The starting design is a 124-residue nanobody directed at a putative Se/S carrier protein-like domain-containing protein from Clostridium, of which the target sequence may be a single domain. All three of its CDRs sit against a helical stretch of the target and the neighbouring strands and loops. Every structure and every effect on binding described here is computed, and none has been measured.

Target sequence: MKFKYLVVLVSNNHSTLLYKNLLRKGCEIDLISAPSNISRGCAKAIRFNESDTAIVVQEIKNNKIIVKGIYRIVNENNSISYVPV

Starting design: EVQLLESGGGEVQPGGSLRLSCAASGFTFSDYFMSWYRQAPGKQREWVSIIFSDGSTGYAESVKGRFTISRDNAKNTLYLQMSSLRAEDTAVYYCARSRLDVTLGQLSLAGDYWGQGTLVTVKP

Co-folded model of the target and the binder:
Amino acid sequence: MKFKYLVVLVSNNHSTLLYKNLLRKGCEIDLISAPSNISRGCAKAIRFNESDTAIVVQEIKNNKIIVKGIYRIVNENNSISYVPV
Amino acid sequence: EVQLLESGGGEVQPGGSLRLSCAASGFTFSDYFMSWYRQAPGKQREWVSIIFSDGSTGYAESVKGRFTISRDNAKNTLYLQMSSLRAEDTAVYYCARSRLDVTLGQLSLAGDYWGQGTLVTVKP
């Protein structure tokens, strides 16, 4: 599987900012609505590859982005689940 | 029980080389990021290098081009090949298991288990 982690952000503004900056850095990422079993709001989340982890951490820090949670993506028995890190 | 045991430290002349090893046990080694840190006398511990579970690597600018991090997942062992050593590389070198962490809304890469360290001395 290409994506290894899901980061859930506290606001749409933070999600949009992080998404644009990661795309500009050449990261392969996916912007999704946080799964309902992880977040009850309209929170946005970004899926990213393990190889981009350092870039994601740095961009979050540089832009003072607030993280609600971080999850590992687990693919078992043709089912995707999200396990807290 | 998670255990990390460093070895391979010693005394070398400037320009010399050393290879550090870290034997890991008590966890699934291949699933984790692994890092080297160092602490010179009277200074704060500083990050040296990281290797991710997919084999990609990162280095502090001060060691880039001179140090090479690697791992052997079959032997549960992390390595640091140090070349072109300088007096400022003198420090206790620590192996650390690293993970993603969220604390107070901040995402970071943090060491959660550490070895005892191995001393590297580069003689002037």

Residues are numbered sequentially along each chain. In CDR1, Phe33 lies against target Tyr5 and Glu50. In CDR2, Phe52 rests on target Thr53, while Ser53 and Asp54 hydrogen-bond with target Glu50, an arrangement that brings two negative charges close together. CDR3 spreads Leu100, Val102, Leu107 and Leu109 over a largely hydrophobic surface formed by target Tyr5, Thr53, Val57, Ile60, Val67 and Ile70. In the same loop, Gly105 pairs its backbone with that of target Val67, and Arg99 hydrogen-bonds to the backbone of target Val85. This design is the initial running best.

Benchmarked against the running best, the V102I+L107A design ranks lower for predicted binding. Val102 originally touches target Val67 and Ile70, and Leu107 covers target Val57, Ile60 and Ile70, but the variant cannot be placed reliably. Shortening Leu107 plausibly leaves that hydrophobic patch uncovered, although the two mutations cannot be separated.

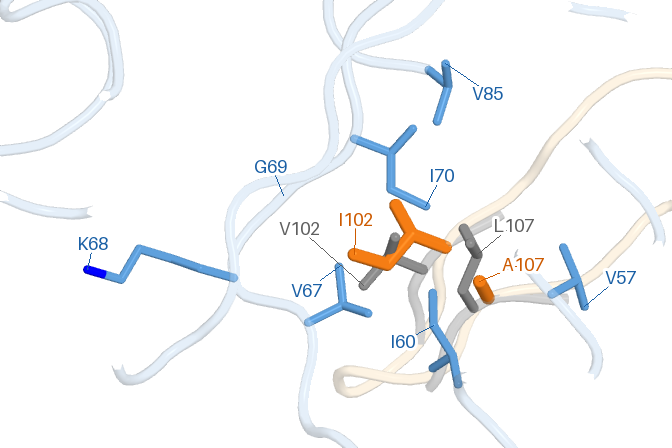
V102I+L107A near target Val57, Ile60, Val67 and Ile70, with old side chains in gray, new ones in orange and target residues in blue. Each close-up shows one of several predicted models, with close polar atoms joined by dashes; the text follows the consensus of the predictions, so the two can differ.

For L109F, the prediction is that binding goes up. Leu109 in CDR3 reaches only target Thr53, whereas phenylalanine extends across Thr53, Ala54 and Val57 of the target helix. A broad, flat ring probably suits a face built from such short side chains. Binder Asp54 also gains a hydrogen bond to the backbone of target Ser51, and L109F is carried forward.

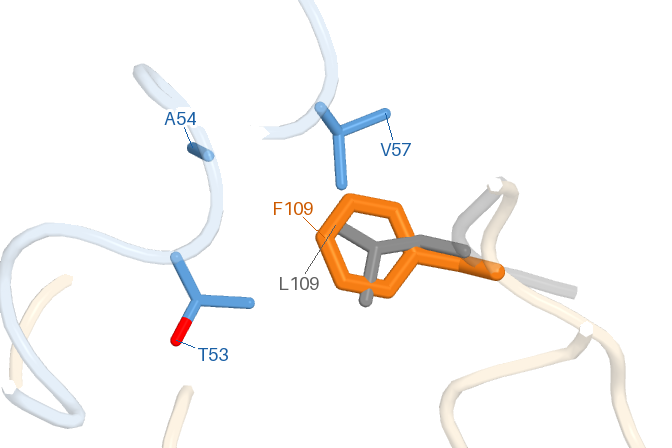
L109F beside target Thr53, Ala54 and Val57.

D54H is predicted to do essentially nothing to binding. Histidine stays against target Glu50 and Ser51 but gives up the hydrogen bond to the Ser51 backbone. Removing a negative charge near the glutamate may offset that loss. Asp54 is retained.

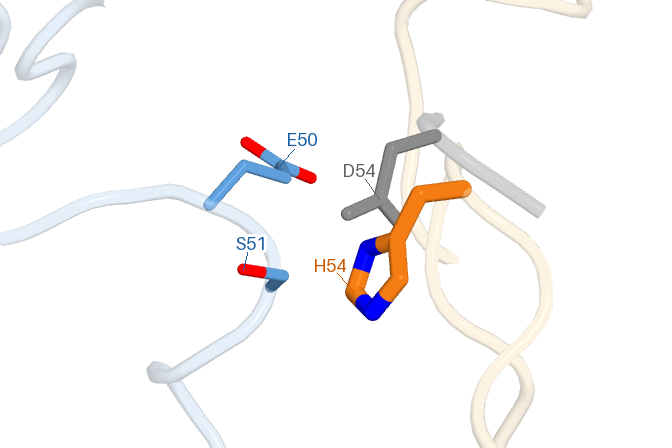
D54H beside target Glu50 and Ser51.

The modelled complex with the binder bearing D54L is likely no tighter or looser than with the running best. Leucine loses the contacts with target Ser51, while touching target Glu50 and making a backbone hydrogen bond with it. This CDR2 position appears tolerant of quite different side chains, and the running best is unchanged.

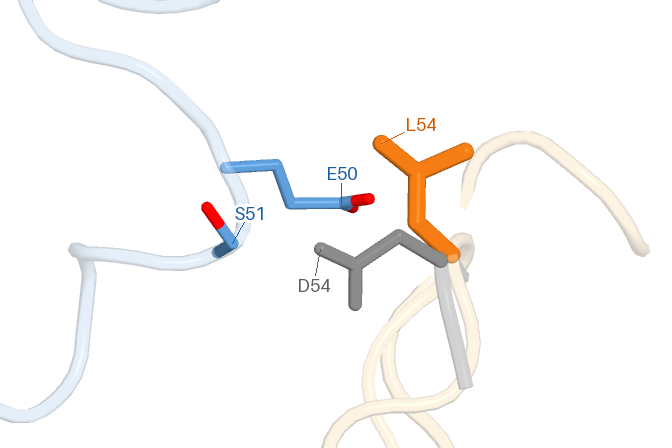
D54L beside target Glu50 and Ser51.

F33W+S108D, when compared with the running best, produces much tighter predicted binding. Trp33 keeps the phenylalanine's contacts with target Tyr5 and Glu50, adds target Thr53, and hydrogen-bonds to Glu50, as an indole NH allows. In CDR3, Ser108 only grazes target Val57, whereas Asp108 forms a salt bridge with target Lys61. Binder Trp47, in the framework, and Tyr59 now engage target Gln58, and the backbone hydrogen bonds around binder Ser53 and Asp54 rearrange. Each mutation supplies a complementary polar partner, so both may contribute, and both are carried forward.

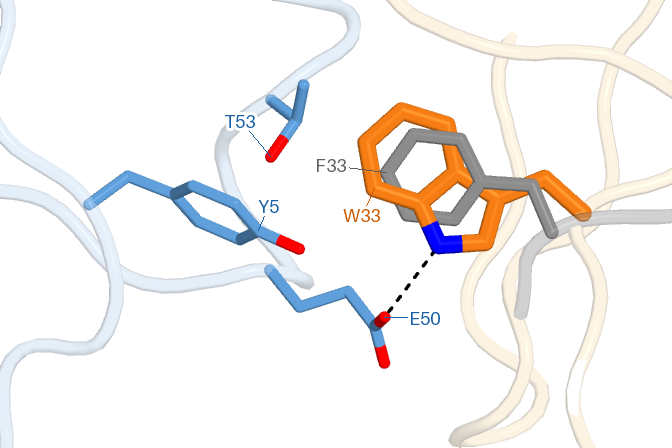
F33W beside target Tyr5, Glu50 and Thr53.

Against the target, the L100H form is predicted to perform far worse than the running best. Leu100 in CDR3 nestles among target Thr53, Ile70 and Val85, and with histidine no dependable binding mode emerges. A rigid, polar ring is probably a poor match for this mostly aliphatic site.

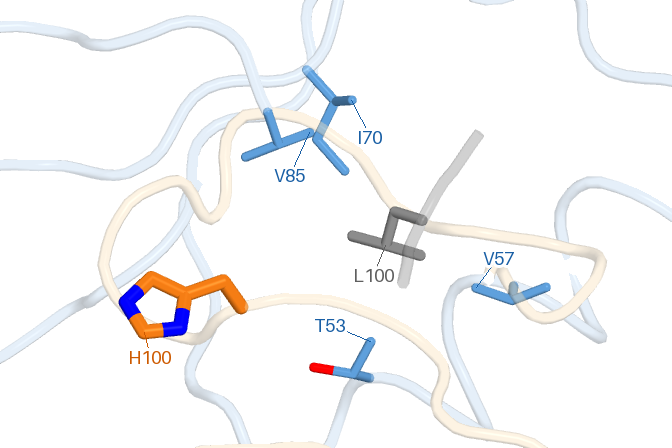
L100H, laid onto the earlier pose, beside target Thr53, Val57, Ile70 and Val85.

The F52L design ranks about equally with the running best for predicted binding. Phe52 spans target Glu50, Thr53 and Ala54, while leucine touches only Glu50, and binder Asp54 loses its backbone hydrogen bond to that residue. The lost contacts do not explain the even result and may simply contribute little. Phe52 stays.

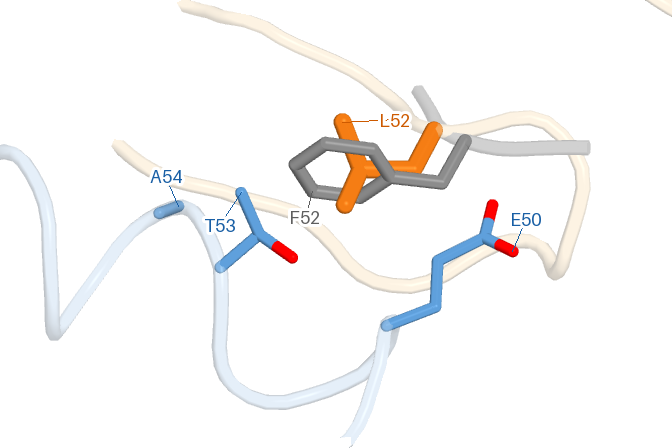
F52L beside target Glu50, Thr53 and Ala54.

For D108E, computed binding is down. Glutamate preserves the charge but not the salt bridge to target Lys61, and merely brushes target Val57. Binder Trp47 also parts from target Gln58. The extra methylene seems to misplace the carboxylate, suggesting that geometry matters as well as charge.

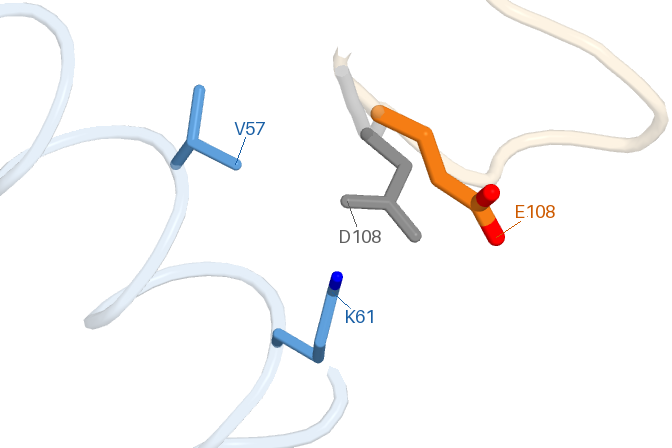
D108E beside target Val57 and Lys61.

D108A+F109N is predicted to reduce binding sharply. Alanine cannot form the salt bridge with target Lys61, and a small polar amide replaces the ring covering target Thr53, Ala54 and Val57. The variant's placement is too uncertain for new contacts to be read, and either loss could be responsible.

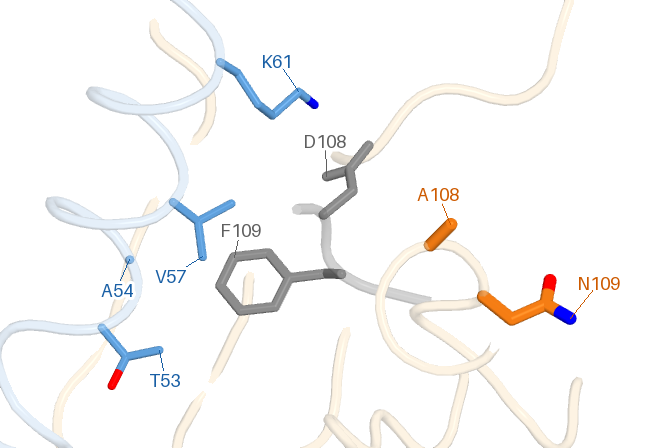
D108A+F109N, laid onto the earlier pose, beside target Thr53, Ala54, Val57 and Lys61.

The modelled complex bearing F52G+S56T is likely far looser than that of the running best. Without the ring that spans target Glu50, Thr53 and Ala54, Gly52 scarcely meets Glu50, and Thr56 keeps little of the serine's contact with target Ser51. Both contacts with target Gln58 disappear, as does the backbone hydrogen bond of binder Asp54. A gap left by glycine, or an awkwardly branched threonine, could unsettle CDR2.

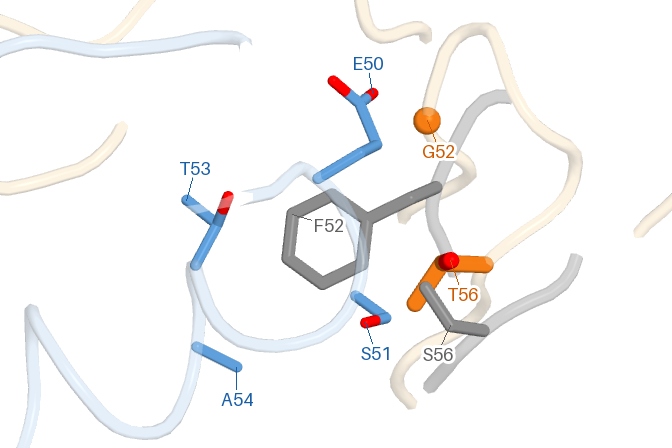
F52G+S56T beside target Glu50, Ser51, Thr53 and Ala54.

I50M+G105K produces much looser predicted binding than the running best. Binder Ile50 makes only glancing contact with target Ala54, while Gly105 holds the backbone pairing with target Val67. The variant has no well-defined position on the target. Lysine may disfavour a loop shape that glycine permits, though an effect of methionine cannot be excluded.

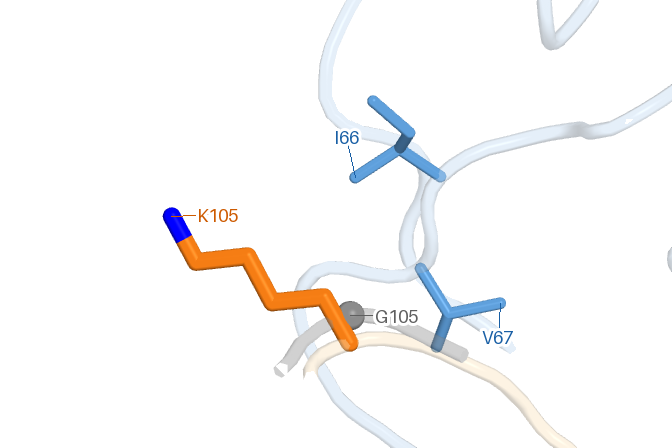
G105K beside target Ile66 and Val67.

The S53H+L100H form is expected to perform far worse than the running best. It replaces both the hydroxyl bonded to target Glu50 and the leucine seated on target Thr53, Ile70 and Val85, and yields no trustworthy pose. Because L100H alone has a similar effect, little can be inferred about His53.

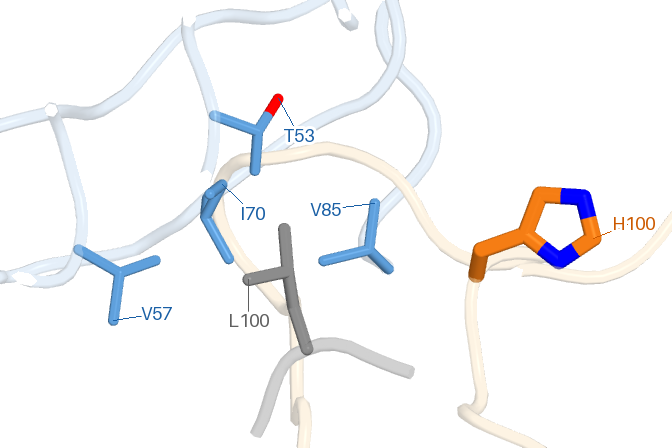
L100H, laid onto the earlier pose, near target Thr53, Val57, Ile70 and Val85.

Set against the running best, S53R+D108G ranks lower for predicted binding. Where serine offers a hydrogen bond, Arg53 lies along target Glu50 and makes a salt bridge and a backbone hydrogen bond with it. However, Gly108 gives up the bridge to target Lys61, and binder Asp54 loses its packing and hydrogen bond with Glu50. The new ion pair apparently does not repay these losses.

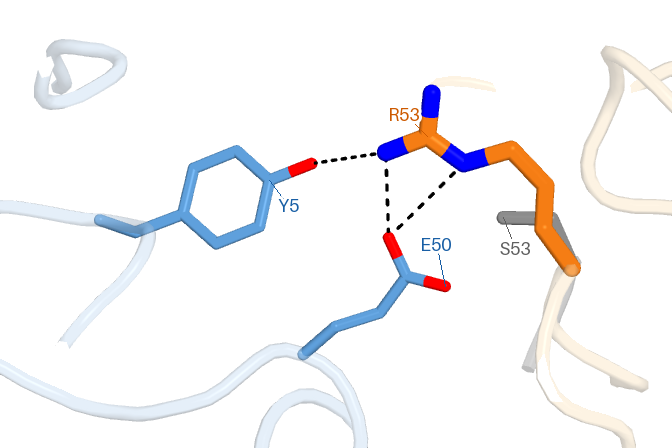
S53R beside target Tyr5 and Glu50.

For F52D+D54F, predicted binding is down steeply. The binder shifts, with Asp52 trading the ring's packing for a hydrogen bond to the backbone of target Ala54, and Phe54 resting on target Glu50. Binder Trp47, Ile50 and Ser56 find new contacts, but positions 33, 53 and 54 all lose their hydrogen bonds to Glu50. Disruption of that network probably outweighs the gains.

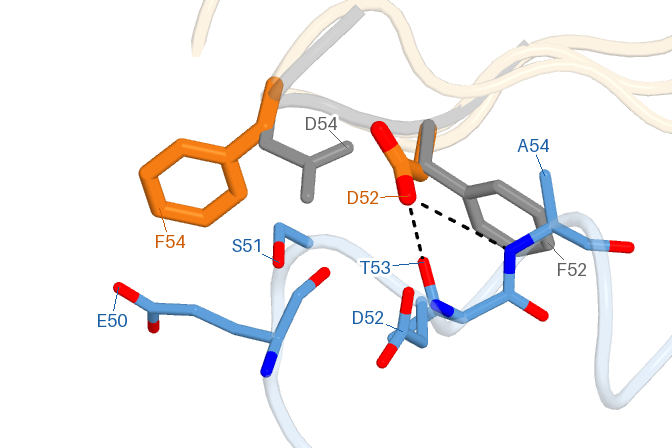
F52D+D54F, with the old binder laid onto the new pose, beside target Glu50 to Ala54.

F52H+D54N is also predicted to weaken binding greatly. His52 retains contact with target Glu50 but not with target Thr53 or Ala54, and Asn54 hydrogen-bonds to target Ser51 instead of Glu50. Leu52 sheds the same packing without penalty, so that loss is not a sufficient explanation. Polarity at position 52 may matter, although this design does not isolate it.

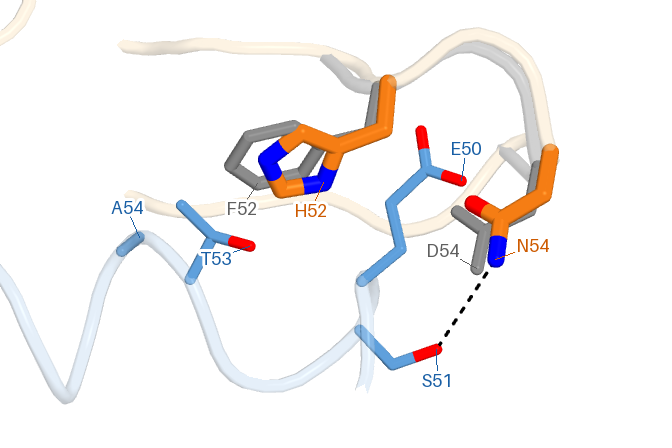
F52H+D54N beside target Glu50, Ser51, Thr53 and Ala54.

With F109L, the computed complex is likely much looser than with the running best. The restored leucine touches target Ala54 and Val57 but misses Thr53. Among other rearrangements, binder Trp47 moves from target Gln58 to Ala54, and binder Phe52 leaves that alanine. The ring at 109 may therefore help seat its neighbours as well as cover the helix.

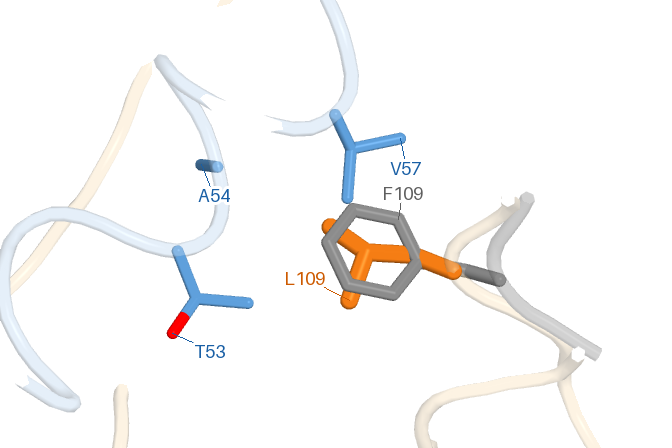
F109L beside target Thr53, Ala54 and Val57.

F109M likewise produces far looser predicted binding. Methionine keeps only target Ala54 of the ring's partners, binder Phe52 loses that same residue, and binder Trp47 and Tyr59 both release target Gln58. Hydrophobicity alone seems insufficient without the breadth and rigidity of phenylalanine.

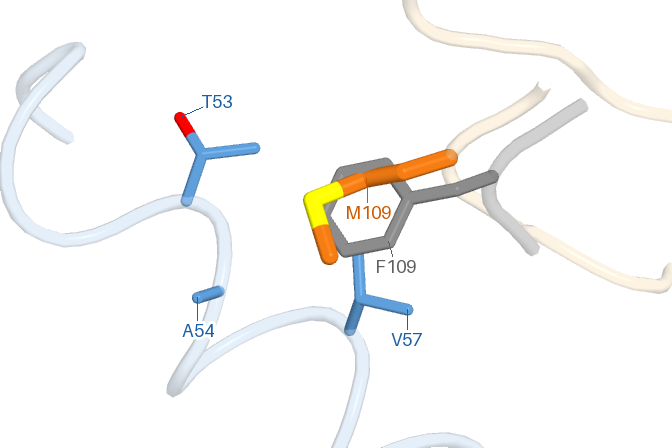
F109M beside target Thr53, Ala54 and Val57.

The F52N+Y59I form is predicted to perform worse than the running best. Asn52 hydrogen-bonds to the backbone of target Glu50 but no longer covers target Thr53 and Ala54, and binder Ser53 gains a backbone hydrogen bond with Glu50. Ile59 preserves the tyrosine's backbone hydrogen bond to target Gln58. The result fits a preference for a nonpolar residue at 52, though Y59I may share the cost.

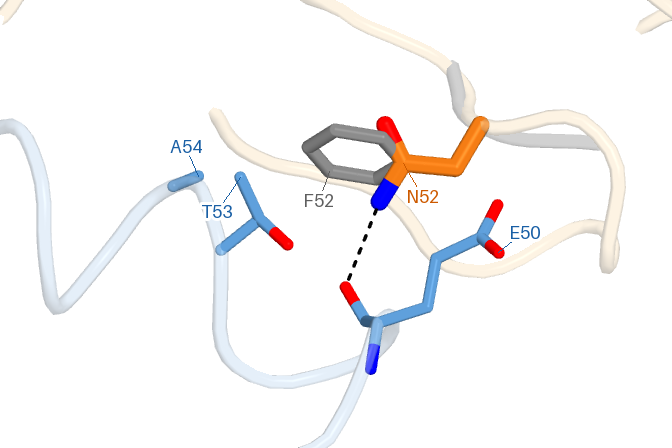
F52N beside target Glu50, Thr53 and Ala54.

Benchmarked against the running best, V102L ranks higher for predicted binding. Leucine keeps the valine's contacts with target Val67 and Ile70 and also reaches target Gly69. Its extra length probably fills space over the strand where glycine has no side chain. The mutation is carried forward.

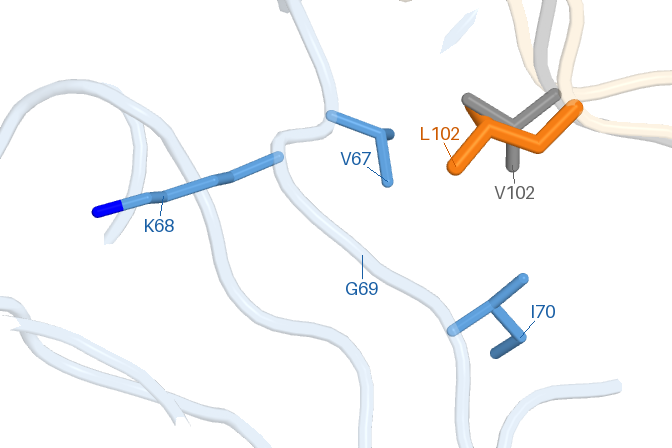
V102L beside target Val67, Lys68, Gly69 and Ile70.

The best design overall is F33W+V102L+S108D+L109F, which ranks far above the start for predicted binding and has a confidently modelled interface.

Final design: EVQLLESGGGEVQPGGSLRLSCAASGFTFSDYWMSWYRQAPGKQREWVSIIFSDGSTGYAESVKGRFTISRDNAKNTLYLQMSSLRAEDTAVYYCARSRLDLTLGQLDFAGDYWGQGTLVTVKP

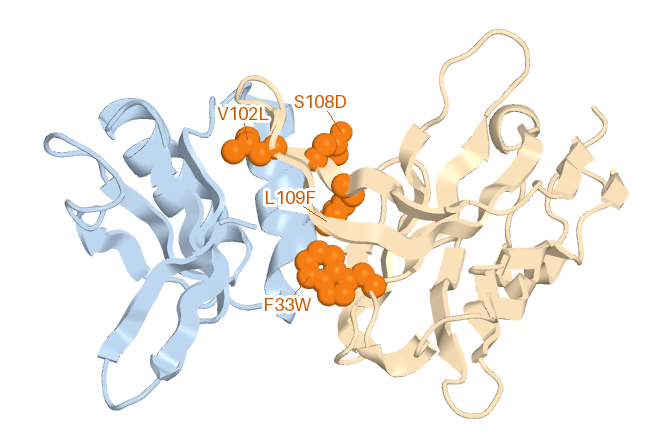
The final complex, with the target in pale blue, the binder in pale orange and side chains that differ from the start as orange spheres.

For this target, the predictions favor a hydrophobic CDR3 flanked by well-placed polar contacts. Leucines at binder positions 100, 102 and 107 surround target Ile70, Gly105 pairs with the backbone of target Val67, and Phe109 covers the helix at target Thr53, Ala54 and Val57. On one flank, Trp33 and Ser53 hydrogen-bond to target Glu50, and on the other, position 108 is best served by an aspartate paired with target Lys61. Position 52 appears to want a sizeable nonpolar side chain, either phenylalanine or leucine, whereas position 54 accepts aspartate, histidine or leucine. The predictions argue against histidine at 100, glutamate at 108, and leucine or methionine at 109. With less certainty, because the evidence comes from paired mutations, they also discourage truncating Leu107 or Asp108, placing lysine at 105, and putting glycine or a polar residue at 52.